# Tuning a nanobody against a chalcone isomerase domain

The starting design is a nanobody that sits on a chalcone isomerase domain-containing protein from an unclassified Azospirillum, mainly through its CDR loops.

Target: MRWALGALLLVSALCSASPLPAAEPQSAALPSAAPPPLALAGCAARRFLLFPVYDLHLYLPQRPASEAVAFDPGTPKAMELTVTYPGNIPGRMPGSWRTRFEERRLPPALIADLDRLYQNLKGGDVLAIEYRPGRGSVVRLNTVTQTVNPGPALIEALLDIWMGPRALNPEIRAQLLSGHC

Starting nanobody: DVQLVESGGGSVQAGGSLRLSCAASGKTSSIKVMGWFRQAPGKEREGVAAGITDTGATYYADSVKGRFTVSLDNAENTVYLQMNSLKPEDTALYYCAAVDFEGALFPLNPGDAYWGQGTQVTVSS

Numbering is sequential along each chain rather than by an antibody scheme, and residues belong to the binder unless marked as the target's. Val33, Phe37, Ile52, Tyr59 and Val99 cover a hydrophobic stretch from target Phe48 to Pro52. In CDR3, Leu105 and Phe106 lie against a surface that includes target Val53, Tyr85, Trp97 and Tyr118.

All structures and binding effects here are computed predictions, not laboratory measurements. Each round modifies the template, the best design so far, and substitutions carry forward only where stated.

## Round 1

What do p.Val99Thr and p.Gly103Ser do in CDR3?

The variant ranks far worse, and no reliable pose emerges. Threonine brings a hydroxyl where valine met target Phe48 and Leu49, and serine may restrict the loop, but either explanation is tentative.

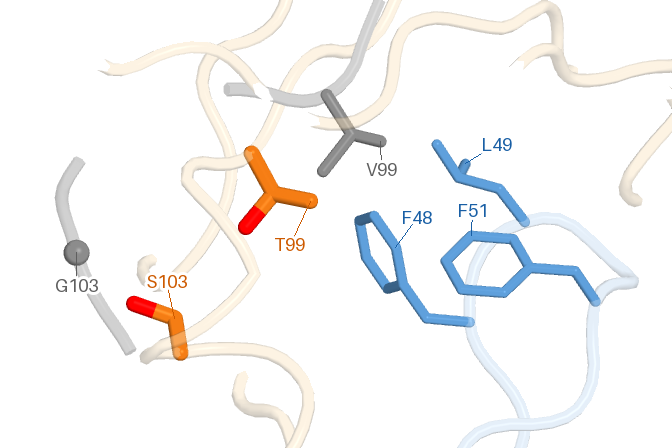
Substitutions p.Val99Thr and p.Gly103Ser, with old side chains gray, new ones orange, and target Phe48, Leu49 and Phe51 blue. Throughout, dashed lines are the polar contacts of just the one model drawn; a bond that most other predictions lack is treated as absent in the text.

## Round 2

How does p.Lys32Phe in CDR1 fare with p.Pro107Asp in CDR3?

Predicted affinity increases, and both enter the template. Lysine only grazed target Tyr85, whereas phenylalanine rests against that ring and target Pro90. Aspartate keeps proline's contact with target Pro94 and adds a hydrogen bond to target Ser96. Either gain could account for the improvement.

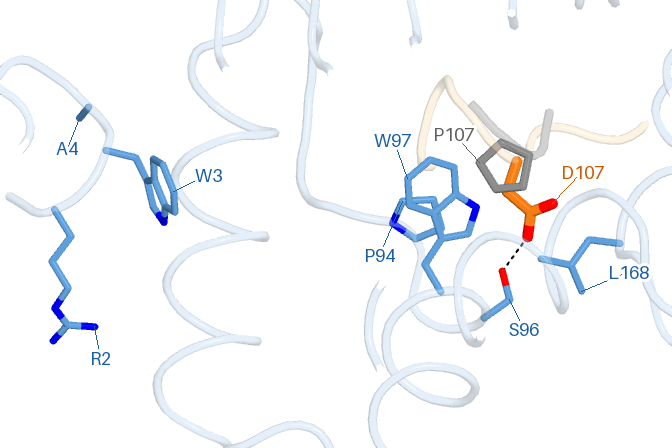
Substitution p.Pro107Asp near target Pro94, Ser96 and Trp97.

## Round 3

What follows from p.Val33Gly in CDR1 with p.Ala104Gly and p.Ala113Val in CDR3?

The calculation favors the trio, which carries forward. Ala113 had no persistent contact in the template, but valine reaches target Phe48 and Leu49. This hydrophobic gain may outweigh the packing that Gly33 and Gly104 give up at target Phe51 and Pro94, respectively.

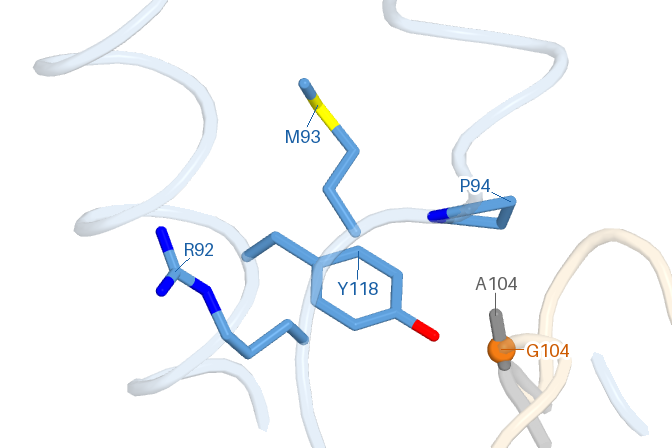
Substitution p.Ala104Gly beside target Arg92, Pro94 and Tyr118.

## Round 4

What happens with p.Tyr59Leu in CDR2 and p.Phe106Leu in CDR3?

The variant is predicted to bind much more weakly. Position 59 loses target Pro52, while position 106 loses target Val53, Leu81, Pro94 and Leu121. Leucine remains hydrophobic but probably cannot fill the space of these rings.

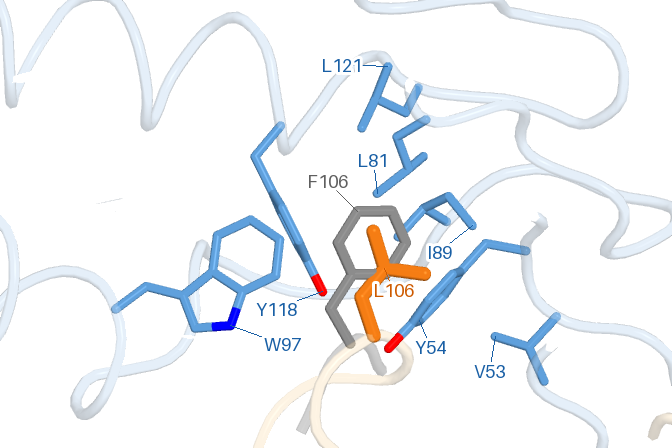
Substitution p.Phe106Leu among target Tyr54, Trp97 and Tyr118.

## Round 5

How do p.Gly33Glu in CDR1 and p.Phe101Leu in CDR3 compare with the template?

They rank worse. Glutamate restores packing with target Phe51, though placing a charge against that ring may be costly. Leu101 keeps target Pro90 but loses target Gly91, and the Leu105 backbone no longer hydrogen-bonds to target Tyr118.

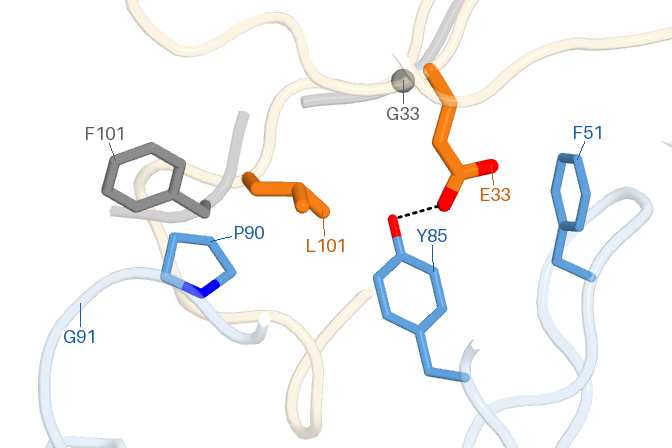
Substitutions p.Phe101Leu and p.Gly33Glu with target Phe51, Tyr85, Pro90 and Gly91.

## Round 6

What comes of p.Tyr59Leu alongside p.Gly103Leu and p.Pro110Arg in CDR3?

The calculation strongly disfavors them and cannot place the binder with confidence. Tyr59 had covered target Leu50, Phe51 and Pro52, while the other two positions hardly met the target. Without a dependable pose, the cause stays open.

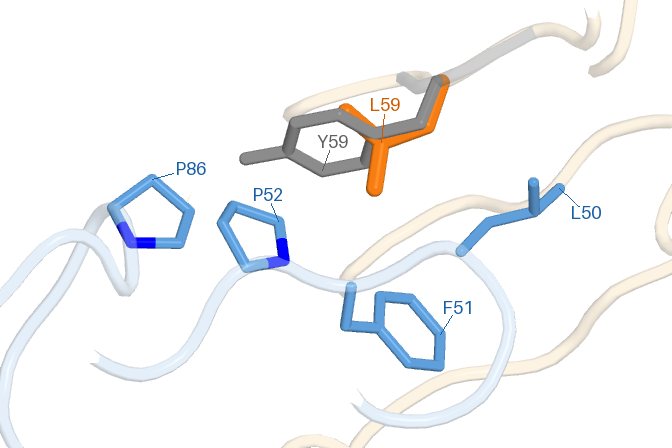
Substitution p.Tyr59Leu, overlaid on the earlier pose, with target Leu50, Phe51 and Pro52.

## Round 7

What is the effect of p.Tyr59Ala with p.Gly104Leu and p.Leu108Gly in CDR3?

Predicted affinity decreases sharply, and the binder shifts. Ala59 retains only target Phe51, and Gly108 loses target Phe48. The backbone hydrogen bond to target Arg46 passes from position 108 to 104. Removing two large side chains plausibly loosens the hold on the hydrophobic stretch.

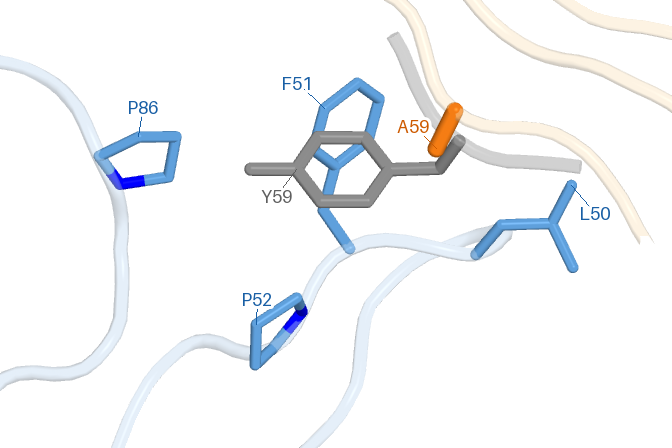
Substitution p.Tyr59Ala facing target Leu50, Phe51 and Pro52.

## Round 8

Where does p.Ile52Leu in CDR2 rank when joined by p.Leu108Ile and p.Asn109Gln in CDR3?

It ranks about level, so the template stands. Leu52 still meets target Phe51, Tyr85 and Pro86, and Ile108 preserves the contacts with target Arg46 and Phe48. These sites seem to accept either isomer, while position 109 contributes little contact before or after.

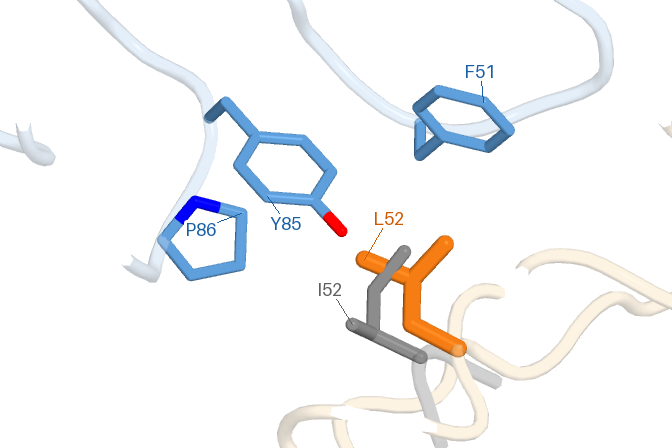
Substitution p.Ile52Leu beside target Phe51, Tyr85 and Pro86.

## Round 9

How does the complex respond to p.Gly104Ser, p.Asp107Thr and p.Asn109Ser in CDR3?

They are predicted to destabilize it markedly. Ser104 gains a hydrogen bond to target Tyr118, but the backbones of Leu105 and Phe106 lose theirs, and Thr107 lacks the bond to target Ser96. Ser109 stays peripheral. The new bond apparently cannot repay those losses.

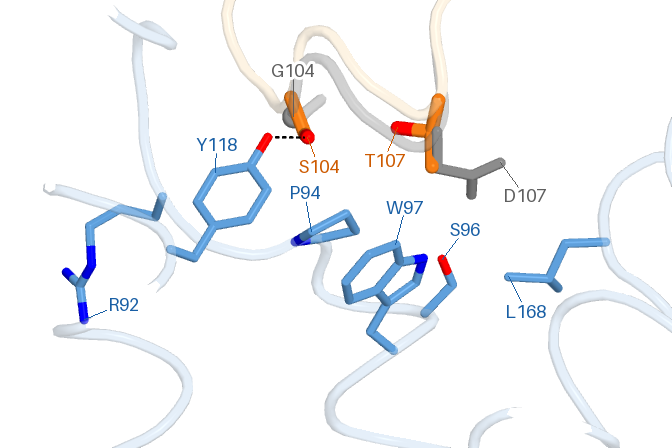
Substitutions p.Asp107Thr and p.Gly104Ser with target Pro94, Ser96 and Tyr118.

## Round 10

What if p.Asp107Thr comes with p.Phe32Leu in CDR1 and p.Ala50Gly in CDR2?

This combination ranks far worse. Leu32 only brushes target Tyr85, and Gly50 gives up packing with target Leu50 and Phe51. The bond to target Ser96 and the backbone bonds to target Tyr118 vanish again, suggesting that Asp107 helps position the loop, although it is never changed alone.

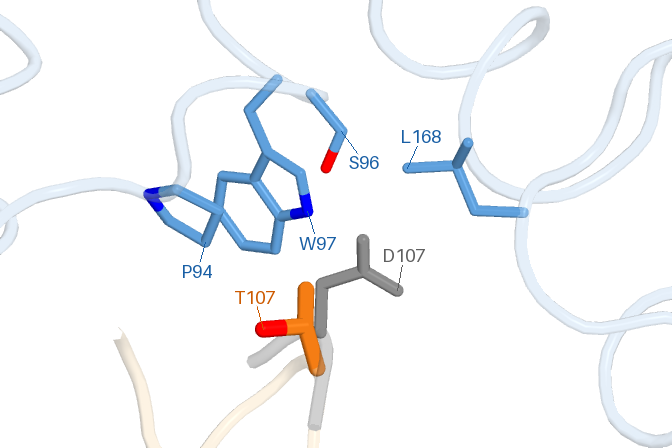
Substitution p.Asp107Thr near target Pro94, Ser96 and Trp97.

## Round 11

What results from p.Phe32Trp, p.Ile52Leu and p.Phe106Ile, one in each CDR?

Predicted binding is much weaker. Trp32 touches target Phe51 and Tyr85, and Leu52 keeps its partners. Ile106 gains a backbone hydrogen bond to target Tyr54 but loses the one to target Tyr118, along with packing against target Val53 and Leu121. The missing ring is the likeliest cause.

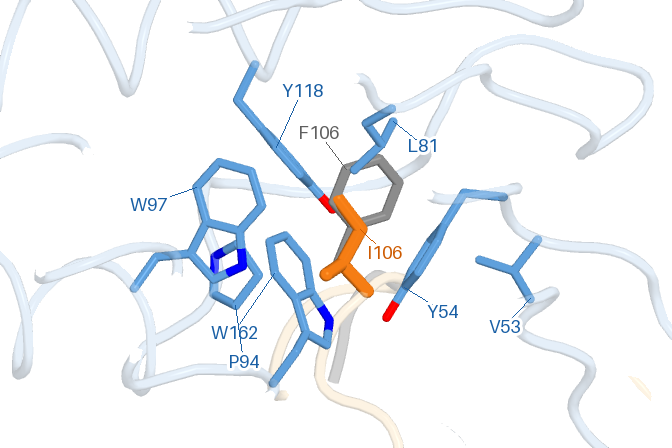
Substitution p.Phe106Ile among target Val53, Tyr54, Trp97 and Tyr118.

## Round 12

How do p.Ala57Val in CDR2 and p.Phe101Ser in CDR3 fare?

The variant is predicted to bind more tightly and becomes the template. Valine offers more hydrophobic surface to the same partner, target Pro86. Serine keeps target Pro90 while losing target Gly91, so a ring seems unnecessary here. Phe32 also gains target Phe51, but neither substitution can be credited alone.

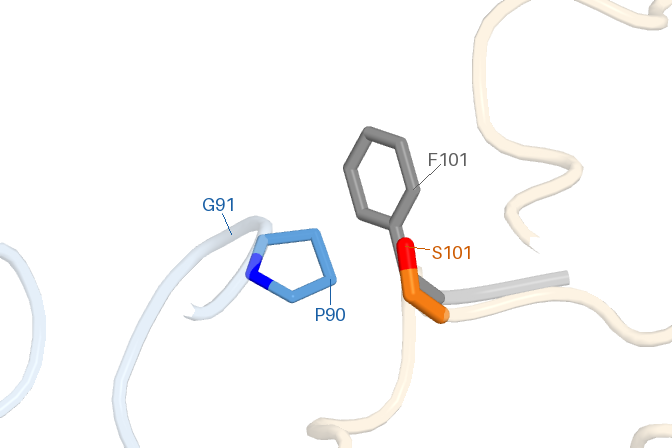
Substitution p.Phe101Ser beside target Pro90 and Gly91.

## Round 13

What do p.Val57Ile and p.Tyr59Trp do in CDR2?

Predicted affinity decreases steeply. Ile57 still meets target Pro86, and Trp59 reaches that residue while keeping target Phe51 and Pro52. The contacts do not explain the drop, though crowding is possible.

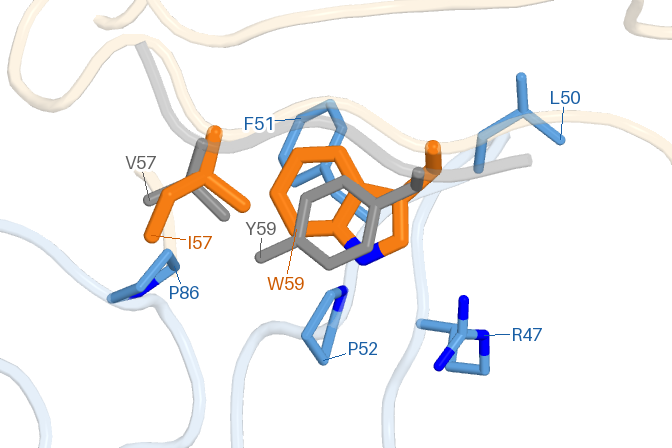
Substitutions p.Tyr59Trp and p.Val57Ile with target Phe51, Pro52 and Pro86.

## Round 14

What happens when CDR3 takes p.Phe106Gly and p.Asn109Asp?

The pair is heavily disfavored by the calculation. Gly106 loses the ring's extensive packing and the backbone bond to target Tyr118, probably leaving a hydrophobic pocket empty. Position 109 merely skims target Phe48 in both designs.

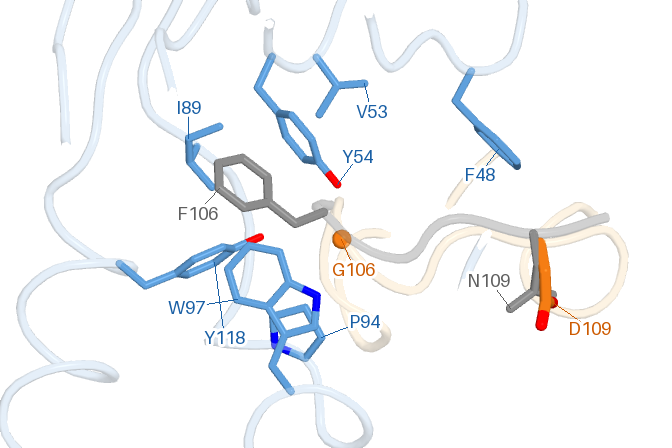
Substitutions p.Phe106Gly and p.Asn109Asp with target Phe48, Tyr54, Trp97 and Tyr118.

## Round 15

Where do p.Gly104Thr and p.Phe106Leu in CDR3 rank?

They rank far worse. Thr104 gains packing with target Pro94, but Leu106, despite reaching target Ile89, loses target Val53, Leu81, Pro94 and Leu121. The backbone bonds to target Tyr118 also disappear. Leucine again seems a poor stand-in for the ring.

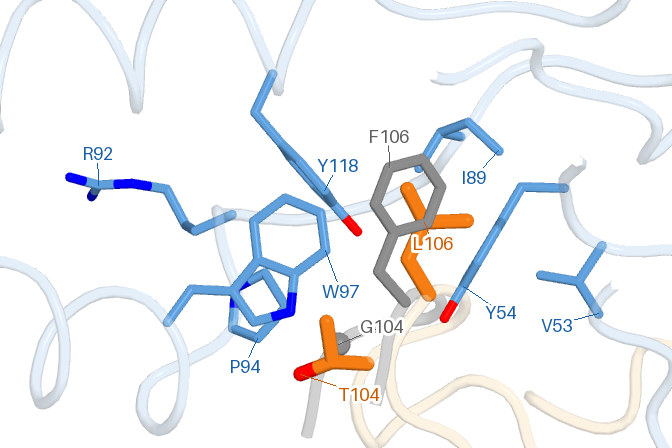
Substitutions p.Phe106Leu and p.Gly104Thr near target Ile89, Pro94, Trp97 and Tyr118.

## Round 16

What is the effect of p.Gly51Trp in CDR2 with p.Asp107Phe in CDR3?

They are predicted to destabilize the complex greatly. Phe107 reaches target Leu168 but cannot hydrogen-bond to target Ser96 through its side chain. Where Gly51 grazed target Phe51, tryptophan finds no lasting partner, and its bulk may strain the nanobody itself.

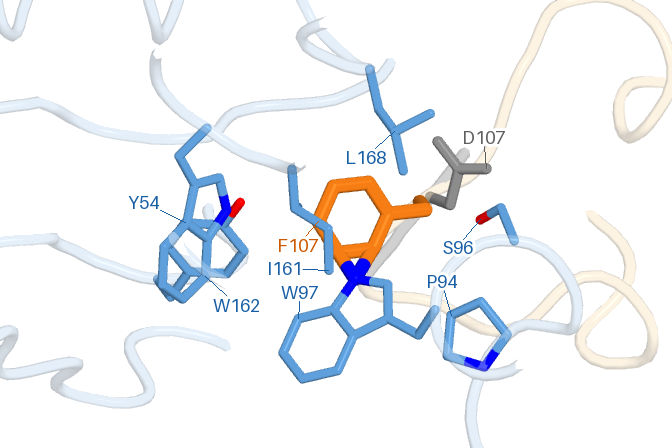
Substitution p.Asp107Phe among target Pro94, Ser96 and Leu168.

## Round 17

What follows from p.Phe32Tyr in CDR1 and p.Pro110Arg in CDR3?

The variant is predicted to bind far more weakly, in a different pose. Tyr32 loses target Phe51 and Tyr85, and position 110 trades a glancing contact with target Phe48 for one with target Asn169. Round 6 also contained Arg110 and lost the pose, so proline may help shape CDR3.

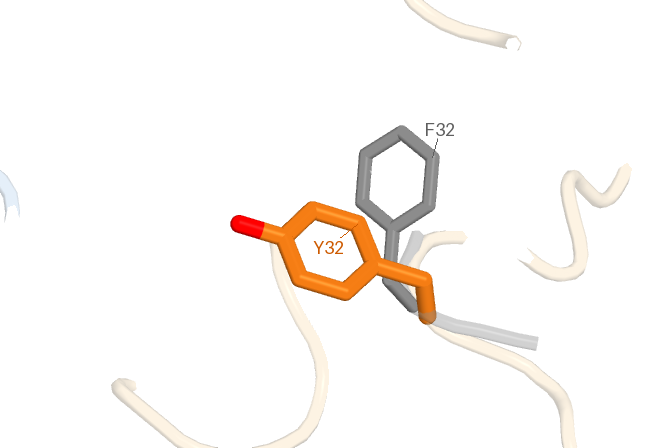
Substitution p.Phe32Tyr, with the old binder overlaid on the new pose and no target residue near enough to draw.

## The resulting design

The best design comes from round 12 and carries p.Lys32Phe, p.Val33Gly, p.Ala57Val, p.Phe101Ser, p.Ala104Gly, p.Pro107Asp and p.Ala113Val. It ranks far better than the start, with a confidently predicted interface.

Final nanobody: DVQLVESGGGSVQAGGSLRLSCAASGKTSSIFGMGWFRQAPGKEREGVAAGITDTGVTYYADSVKGRFTVSLDNAENTVYLQMNSLKPEDTALYYCAAVDSEGGLFDLNPGDVYWGQGTQVTVSS

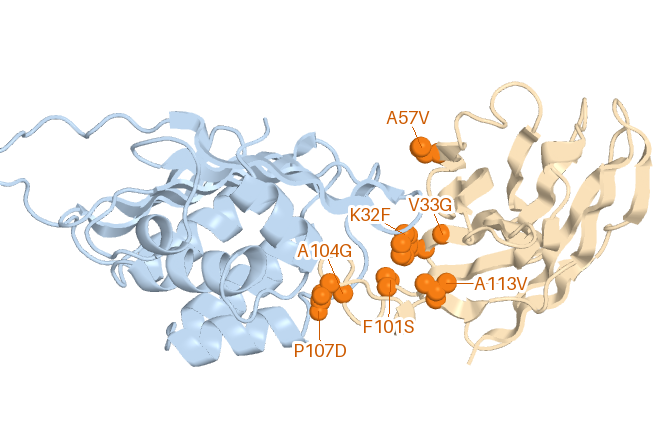
The whole final complex, with the target pale blue, the binder pale orange and side chains that differ from the start as orange spheres.

## What this target wants from a binder

The predictions favor phenylalanine at 106, seated among target Val53, Tyr54, Leu81, Trp97, Tyr118 and Leu121. Around it, they favor glycine at 104, backbone hydrogen bonds from Leu105 and Phe106 to target Tyr118, and aspartate at 107 to bond with target Ser96.

Along target Phe48 to Pro52, Tyr85 and Pro86, the preferred cover is largely hydrophobic: rings at Phe32, Phe37 and Tyr59, and aliphatic side chains at 50, 52, 57, 99, 108 and 113. Position 101 can be small and polar.

The calculation disfavors designs that shrink Phe106, replace Tyr59 or Asp107, enlarge the glycines at 33, 51, 103 or 104, or put arginine at 110. Because every substitution came with others, these preferences remain inferences.